# Fitting a nanobody to a fungal DUF718 protein

A methionine lies at the heart of this site, on a helix that also carries a tryptophan and a phenylalanine. Around this oily patch are charged side chains, a neighboring helix and a short loop. The target is a DUF718 domain protein from Pezizomycotina, and the binder is a nanobody of 116 residues.

Target sequence: MMSPDTEPKPKAARRIAQIVKLKPEFLEKYKEVHAAVWPEVLQQIKACNIEDYSIYHDPSSSVLFATFKYVGFDFEGDMERMRENPRVREWWAMTDGFQESLVPGAKDSESGNPPWWKELEEVFYLA

Starting nanobody: QVQLVESGGGLVRTGGSLRLSCAASGSTSNIIAMKWYRQAPGLQREWIATIFRDGQAVYASSVEGRFTGSRENEETVYLYLNNLEPEDTAVYYCEVFNRTGLDDYWGQGTQVTVSS

Structure prediction before any mutation:
């Protein structure tokens, strides 16, 4: 067995799961806009090393549940690049209006400190 | 095909108000929302408001509290500009957010000039 000191450090994909409340009166708008996401927003998500991005809705709790895989090297830097894109900020301003954050003190997605989406702990994973 | 006509711009003094209008015509059934942008000389286009079919609106922080969007009907929206400042001087355009997400349409724009 190679010692840990001589092995290349593996690049670990980060699996992220996060939640926000959807205001129930906006369910149809939410679905409608996500069926027509702007190409510039999709391109920025991909350029920021985000893959396997899914958003699920639980009607009984009104929770939106998002999951994605981050495959880049500099998560904080990639998130800053996301926030610098004016088309992404426009998109977030619209979708924030459909949502209610579960994070105390959150103002909006653009400020992101504290974050708008509440991050969840991974308690099981099987590849 | 969708055509958009902006109107209502003009010259006003600092602190003044205007009402802009955007009228859509043609194939409007795919329109999800109507969006307002502005562009001052030498600057990039700035998004300022989105107005949905039910009249609910979201705003950029630069204009929130001063500008109010409303919907007259399925094809016409207004943007009320209040407490105008010289920095609001720009050509104001509307665009559609349509169900396909691919084709943005905009009109000729309407000039707003705010004098000190």
């Amino acid at each position: 067995m190679m010692s840990p000191d001589t092995e290349p450090k593996p690049k670990a994909a980060r699996r992220i799961a996060q939640i926000v409340k959807l205001k129930p009166e906006f369910l149809e708008k939410y679905k409608e806009v996500h069926a027509a996401v702007w190409p510039e927003v999709l391109q920025q998500i991909k350029a920021c090393n985000i893959e396997d991005y899914s958003i699920y809705h639980d009607p009984s709790s009104s929770v939106l549940f998002a999951t994605f895989k981050y495959v880049g090297f500099d998560f904080e830097g990639d998130m800053e690049r996301m926030r610098e894109n004016p088309r992404v900020r426009e998109w977030w301003a619209m979708t924030d209006g459909f949502q209610e954050s579960l994070v105390p003190g959150a103002k909006d997605s653009e400020s992101g400190n504290p974050p708008w989406w509440k991050e969840l702990e991974e308690v099981f994973y099987l590849a | 095909q969708v055509q958009l006509v902006e109107s209502g711009g003009g010259l006003v003094r600092t602190g003044g108000s205007l009402r802009l209008s955007c009228a859509a015509s043609g194939s409007t059934s795919n329109i999800i929302a109507m969006k307002w942008y502005r562009q001052a000389p030498g600057l990039q286009r700035e998004w300022i408001a989105t107005i949905f079919r039910d009249g609910q609106a979201v705003y950029a922080s630069s204009v929130e509290g001063r500008f109010t969007g409303s919907r007259e009907n399925e094809e016409t929206v207004y943007l009320y500009l209040n407490n105008l400042e010289p920095e609001d001087t720009a050509v104001y355009y509307c665009e559609v957010f349509n169900r396909t997400g691919l084709d943005d349409y905009w009109g000729q724009g309407t000039q707003v000039t705010v004098s000190s």

Residues are numbered sequentially along each chain, without an antibody numbering scheme. Every structure and outcome here is computed, and no affinity has been measured.

At the start, the nanobody's Phe52, Val58 and Phe97 gather around that methionine, the target's Met94. Its Arg53 and Arg99 form salt bridges with the target's Glu32, while its framework leans on the target's Glu90. Each variant is made from the best design so far, called the parent, and compared with it.

## CDR2 and the two helices

The first variant puts tyrosine in place of Phe52 and histidine in place of Arg53. In the parent, Phe52 rests against the target's Lys29, Met94 and Phe98, and Arg53 pairs with its Glu32. Predicted affinity decreases sharply, and no reliable binding pose emerges. A hydroxyl in an oily contact or the loss of a charge pair could be responsible.

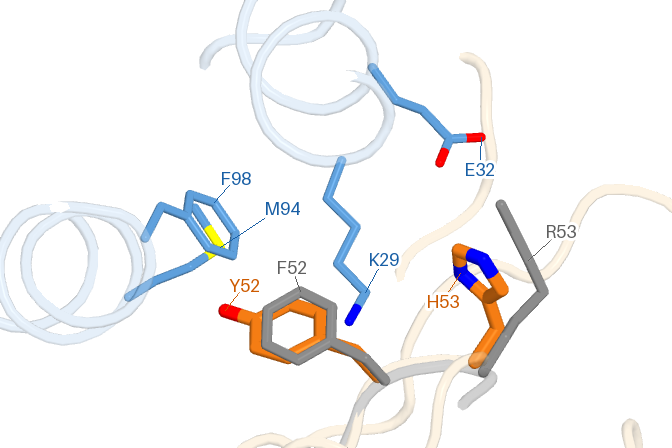
Tyrosine in place of Phe52 and histidine in place of Arg53 near the target's Lys29, Glu32, Met94 and Phe98, with old side chains gray, new ones orange and target residues blue. The close-ups each come from a single predicted structure, whose polar contacts are dashed; some don't hold up in repeat predictions, and the text doesn't count them.

Next comes tyrosine in place of Val58, which packs against the target's Met94, with threonine in place of CDR3's Gly101, which grazes its Ala36, Trp38 and Pro39. The variant badly underperforms in silico and cannot be placed with confidence. Both edits add bulk, so either might crowd the interface.

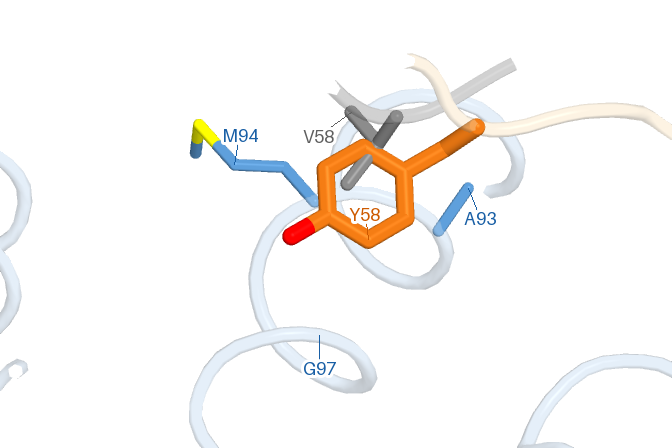
Tyrosine in place of Val58, beside the target's Ala93, Met94 and Gly97.

Tyrosine in place of Phe52 now appears alone, again altering the ring that meets the target's Lys29, Met94 and Phe98. It is far inferior by the score, with no dependable pose. One hydroxyl is therefore enough for a large loss, perhaps because it finds neither room nor a hydrogen-bond partner.

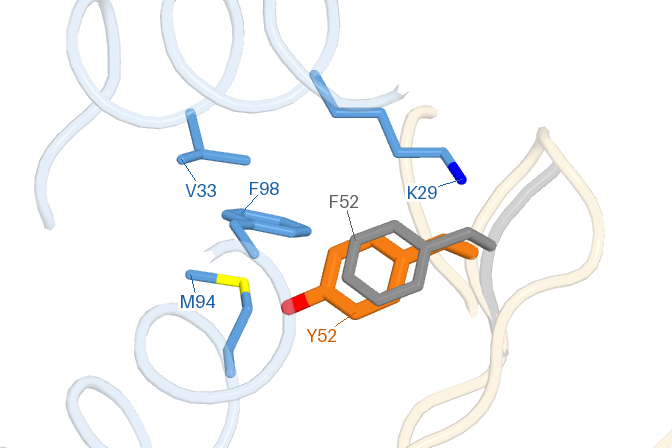
Tyrosine in place of Phe52, with the target's Lys29, Val33, Met94 and Phe98.

Another variant has valine in place of Gln56, which lies against the target's Phe26 and hydrogen bonds to its Lys29. Predicted affinity increases, and this becomes the parent. Valine packs against both residues, suggesting that an aromatic ring and a lysine's carbon stem suit a compact hydrophobic neighbor. Other contacts shift too: the nanobody's Trp47 and Thr50 reach the target's Met94 as Phe52 leaves it, and Arg45 replaces Lys35 in a salt bridge to the target's Glu90.

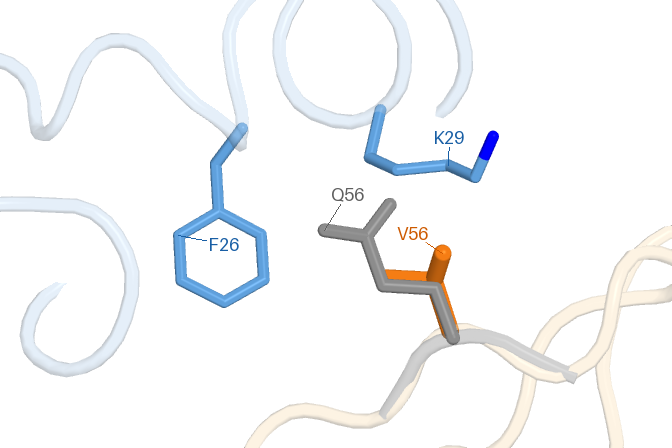
Valine in place of Gln56, next to the target's Phe26 and Lys29.

## CDR3 and the Trp38 loop

In CDR3, tyrosine in place of Phe97 comes with isoleucine in place of Arg99. Phe97 nestles among the target's Val33, Ala36, Trp38, Trp91 and Met94, while Arg99 in this parent only brushes Ala36. The variant outperforms in silico, and both edits carry forward.

Tyr97 keeps that packing, apart from Trp91, and hydrogen bonds to the backbone of the target's Val33 and Ala36. Ile99 makes only light contact. A hydroxyl with backbone partners is a plausible source of the gain, although the pair leaves the credit unsettled.

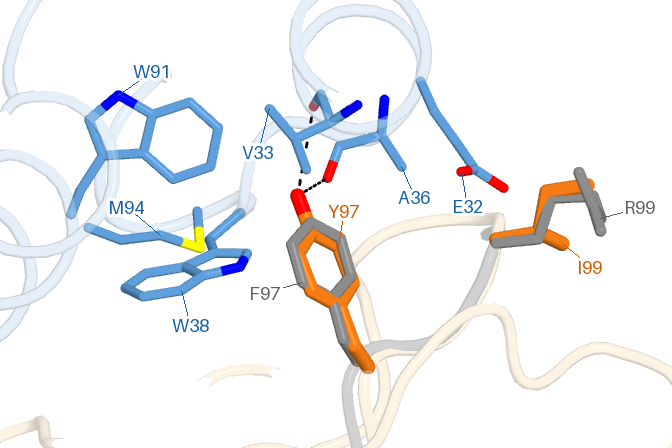
Tyrosine in place of Phe97 and isoleucine in place of Arg99, with the target's Glu32, Val33, Ala36, Trp38, Trp91 and Met94.

## Contacts across the three CDRs

Tyrosine in place of Val56, which packs against the target's Phe26 and Lys29, is paired with isoleucine in place of Asn98, which skims its Ala36. The result is inferior by the score. Tyr56 keeps valine's partners and adds the target's Phe98, and Ile98 stays peripheral. Elsewhere, the nanobody regains polar contacts with the target's Glu90 but loses contacts with its Trp38 and Arg89. The larger ring may nudge the binder into a poorer fit, though neither edit is isolated.

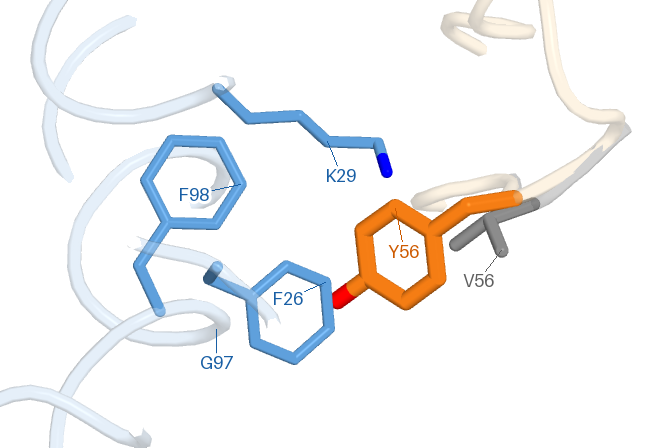
Tyrosine in place of Val56, among the target's Phe26, Lys29, Gly97 and Phe98.

The next edits are leucine in place of Phe52 and asparagine in place of Asp104. Phe52 now lies against the target's Lys29, Val33 and Phe98, while Asp104 forms a salt bridge with its Arg87 and sits near its like-charged Glu40. Predicted affinity falls steeply, and the pose is uncertain. Leucine may fill the space less well than a flat ring, or the lost salt bridge may matter.

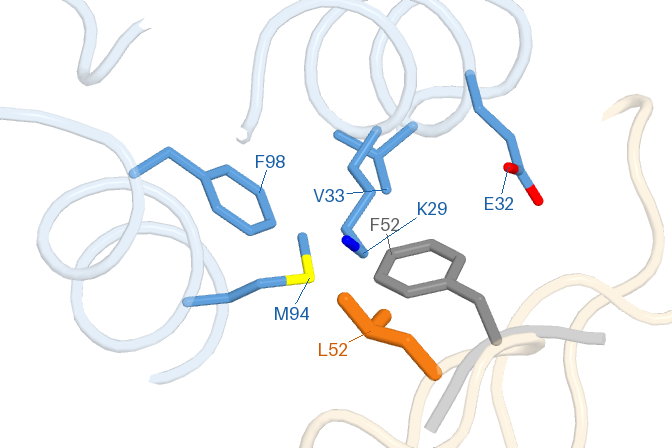
Leucine in place of Phe52, facing the target's Lys29, Glu32, Val33, Met94 and Phe98.

Valine in place of Tyr97 changes the residue that bonds to the target's backbone and packs against its Val33, Ala36, Trp38 and Met94. This variant underperforms by a wide margin in silico, without a convincing pose. Valine has no hydroxyl and is probably too short to fill the pocket.

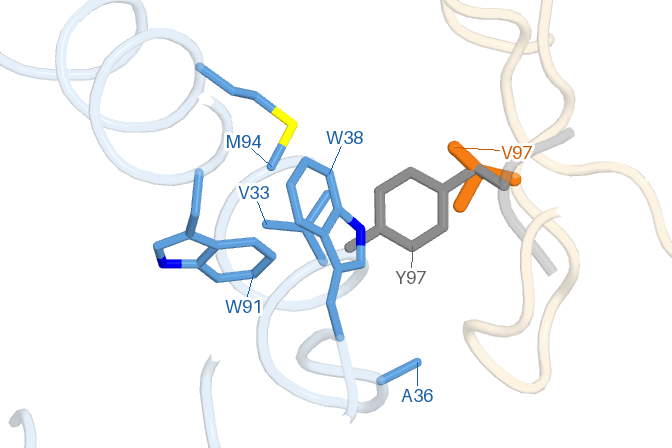
Valine in place of Tyr97, with the target's Val33, Ala36, Trp38, Trp91 and Met94.

Back in CDR2, lysine in place of Val56 alters the contact with the target's Phe26 and Lys29. By the score it is far inferior, and its placement is unresolved. A long, positive side chain likely makes a poor neighbor for the target's own lysine.

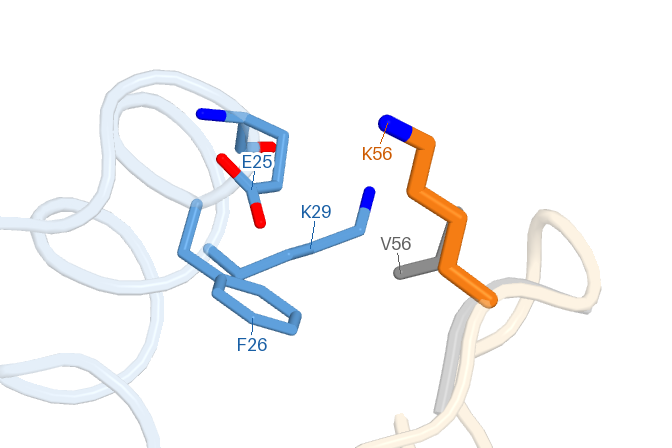
Lysine in place of Val56, near the target's Glu25, Phe26 and Lys29.

Phenylalanine in place of Ala57 comes with tyrosine in place of Ile99. The old residues only graze the target, Ala57 at Phe26 and Ile99 at Ala35 and Ala36. Predicted affinity decreases greatly, and no trustworthy pose appears. Such light contacts do not explain the loss, though either ring could disturb its own loop.

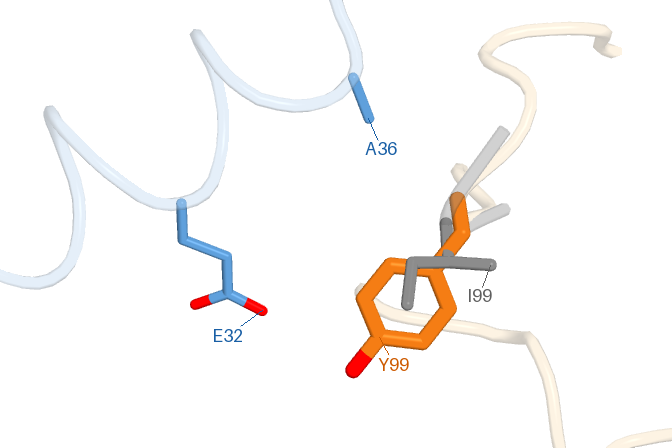
Tyrosine in place of Ile99, beside the target's Glu32 and Ala36.

In CDR1, the edit is tryptophan in place of Ile32, which rests on the target's Glu32. The variant heavily underperforms in silico and has no settled pose. The broad indole ring may be too large to fit against this helix.

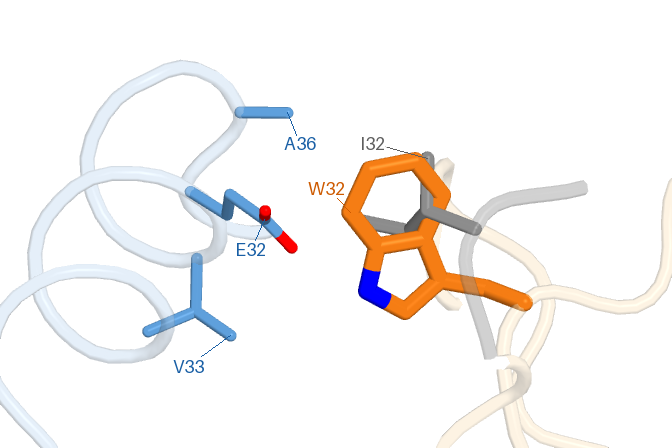
Tryptophan in place of Ile32, with the target's Glu32, Val33 and Ala36.

## The Trp38 pocket and its rim

Histidine in place of Tyr97, the residue bonded to the backbone of the target's Val33 and Ala36, accompanies leucine in place of Ile99, which skims its Ala35 and Ala36. The pair is much inferior by the score, with no clear pose. Histidine's shorter, more polar ring probably cannot match tyrosine's reach and packing, though leucine may contribute.

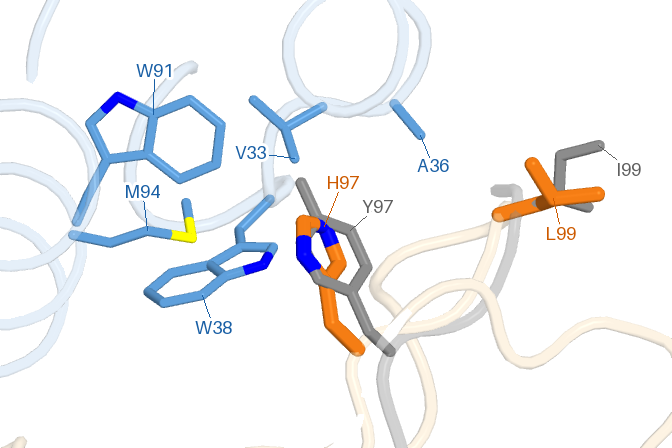
Histidine in place of Tyr97 and leucine in place of Ile99, with the target's Val33, Ala36, Trp38, Trp91 and Met94.

Serine in place of Gly101 adds a small side chain where the nanobody brushes the target's loop from Ala36 to Pro39. Predicted affinity drops sharply, and the pose becomes unreliable. CDR3 may need a backbone shape here that glycine adopts more easily than other residues.

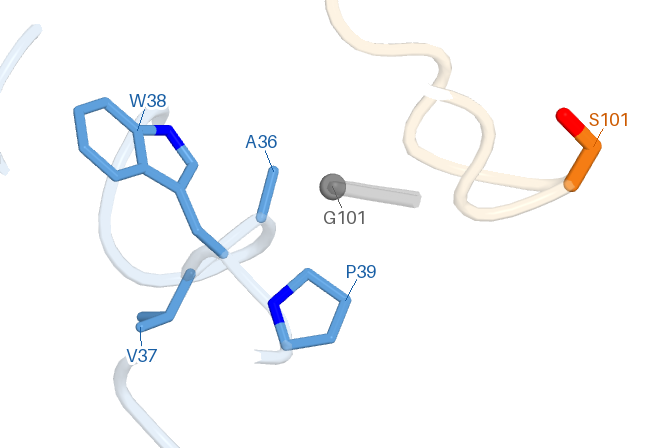
Serine in place of Gly101, along the target's Ala36, Val37, Trp38 and Pro39.

Another variant combines aspartate in place of Tyr59, which lightly touches the target's Gly97, with threonine in place of Tyr97, which occupies the pocket beside its Trp38. It underperforms severely in silico and yields no credible pose. Threonine offers a hydroxyl, but probably on too short a stalk to reach the target's backbone. The effect of Asp59 cannot be separated out.

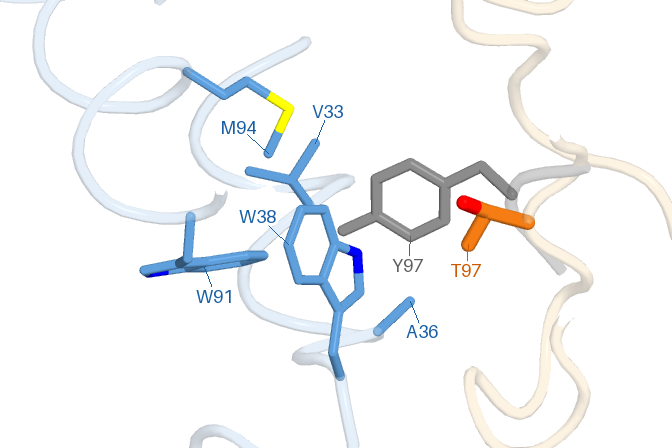
Threonine in place of Tyr97, with the target's Val33, Ala36, Trp38, Trp91 and Met94.

## CDR3 from Arg87 to Pro39

Tryptophan in place of Glu95 and lysine in place of Asp104 change acids that both form salt bridges with the target's Arg87. The variant is far inferior by the score, and its position on the target is doubtful. Removing both acids while adding bulk and positive charge near the arginine is a likely cause.

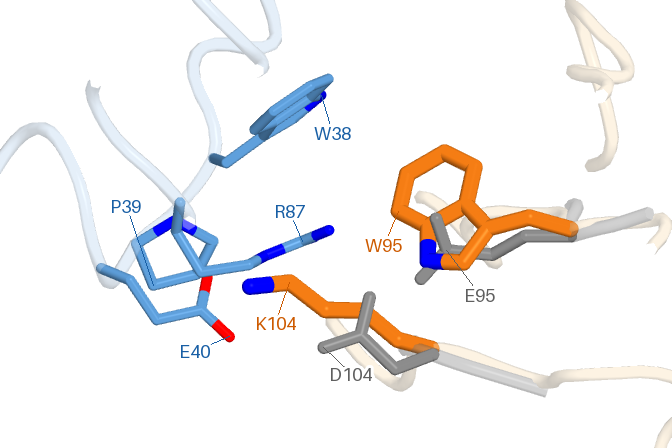
Tryptophan in place of Glu95 and lysine in place of Asp104, near the target's Trp38, Pro39, Glu40 and Arg87.

Next is leucine in place of Asn98, which grazes the target's Ala36, with glutamate in place of Leu102, which packs against its Pro39. Predicted affinity increases, and both edits join the parent. The new residues keep the old contacts, while the nanobody's Asp103 gains a salt bridge to the target's Arg87, despite also approaching its Glu40. A small rearrangement of CDR3 may explain the gain, but neither edit can claim it alone.

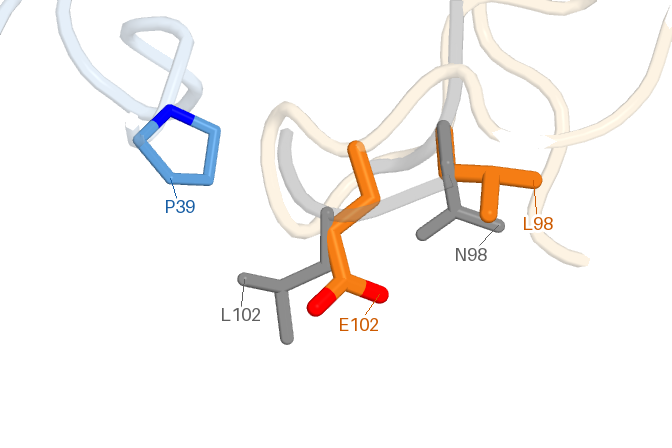
Leucine in place of Asn98 and glutamate in place of Leu102, with the target's Pro39.

Aspartate in place of Tyr97, in the pocket by the target's Trp38 and Met94, is combined with threonine in place of Ile99, at the edge by its Ala35 and Ala36. The variant greatly underperforms in silico. The pose shifts, neither new residue holds a stable contact, and contacts with the target's Glu32, Trp38 and Arg87 are lost elsewhere. A short, charged side chain seems ill suited to this oily pocket, though Thr99 may share the blame.

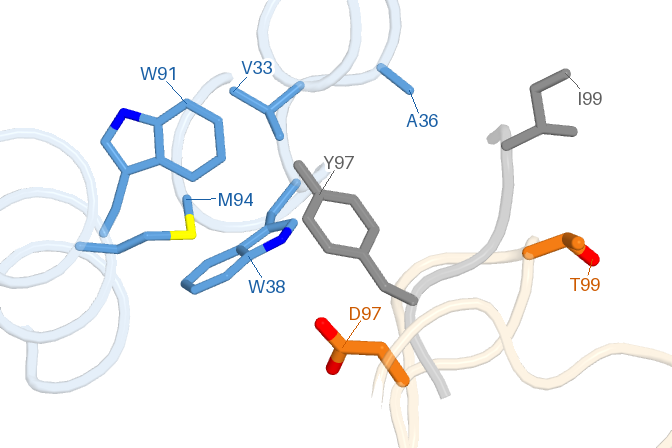
Aspartate in place of Tyr97 and threonine in place of Ile99, with the target's Val33, Ala36, Trp38, Trp91 and Met94.

Aspartate in place of Gly101 puts a charge where the nanobody skims the target's Ala36 through Pro39. Predicted affinity decreases steeply. Asp101 packs against Pro39, but the nanobody's Glu102 loses its own contact with that proline. Together with the serine and threonine variants, this suggests that a side chain here upsets the loop's fit.

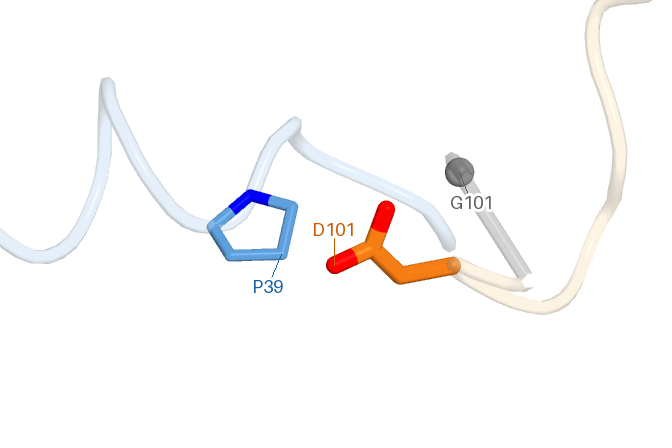
Aspartate in place of Gly101, against the target's Pro39.

## What this target wants

The best design carries Val56, Tyr97, Leu98, Ile99 and Glu102. It is far superior to the start by the score, and its interface is predicted with confidence.

Final nanobody: QVQLVESGGGLVRTGGSLRLSCAASGSTSNIIAMKWYRQAPGLQREWIATIFRDGVAVYASSVEGRFTGSRENEETVYLYLNNLEPEDTAVYYCEVYLITGEDDYWGQGTQVTVSS

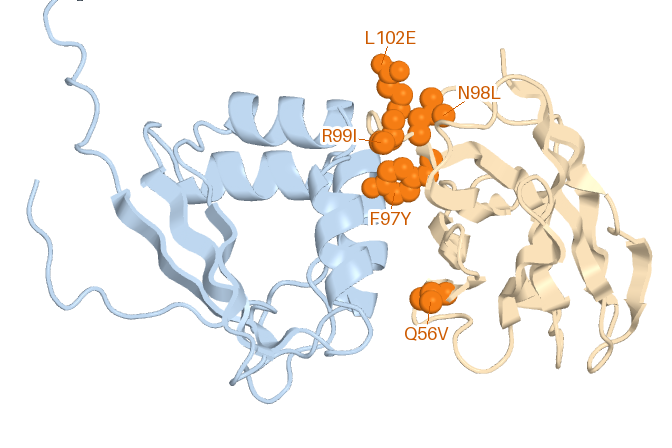
The final complex, with the target pale blue, the nanobody pale orange and side chains that differ from the start as orange spheres.

The predictions favor a large aromatic residue at nanobody position 97, best a tyrosine that packs against the target's Val33, Trp38 and Met94 and bonds to its backbone. They favor phenylalanine at 52, against the target's Lys29, Val33 and Phe98, and compact valine at 56, beside its Phe26. Isoleucine at 32 and glycine at 101 fare better than the replacements tried.

Around this core, the nanobody's Trp47 and Thr50 cover the target's Met94. Its Asp54, Arg45 and Asp103 pair with the target's Lys29, Glu90 and Arg87, respectively, though these contacts are not tested individually.

The predictions argue against a hydroxyl on Phe52, lysine at 56, tryptophan at 32, smaller residues at 97 and side chains at 101. With less certainty, because the evidence comes from paired edits, they also discourage new aromatic bulk at 56 to 58 and removing the acids that face the target's Arg87.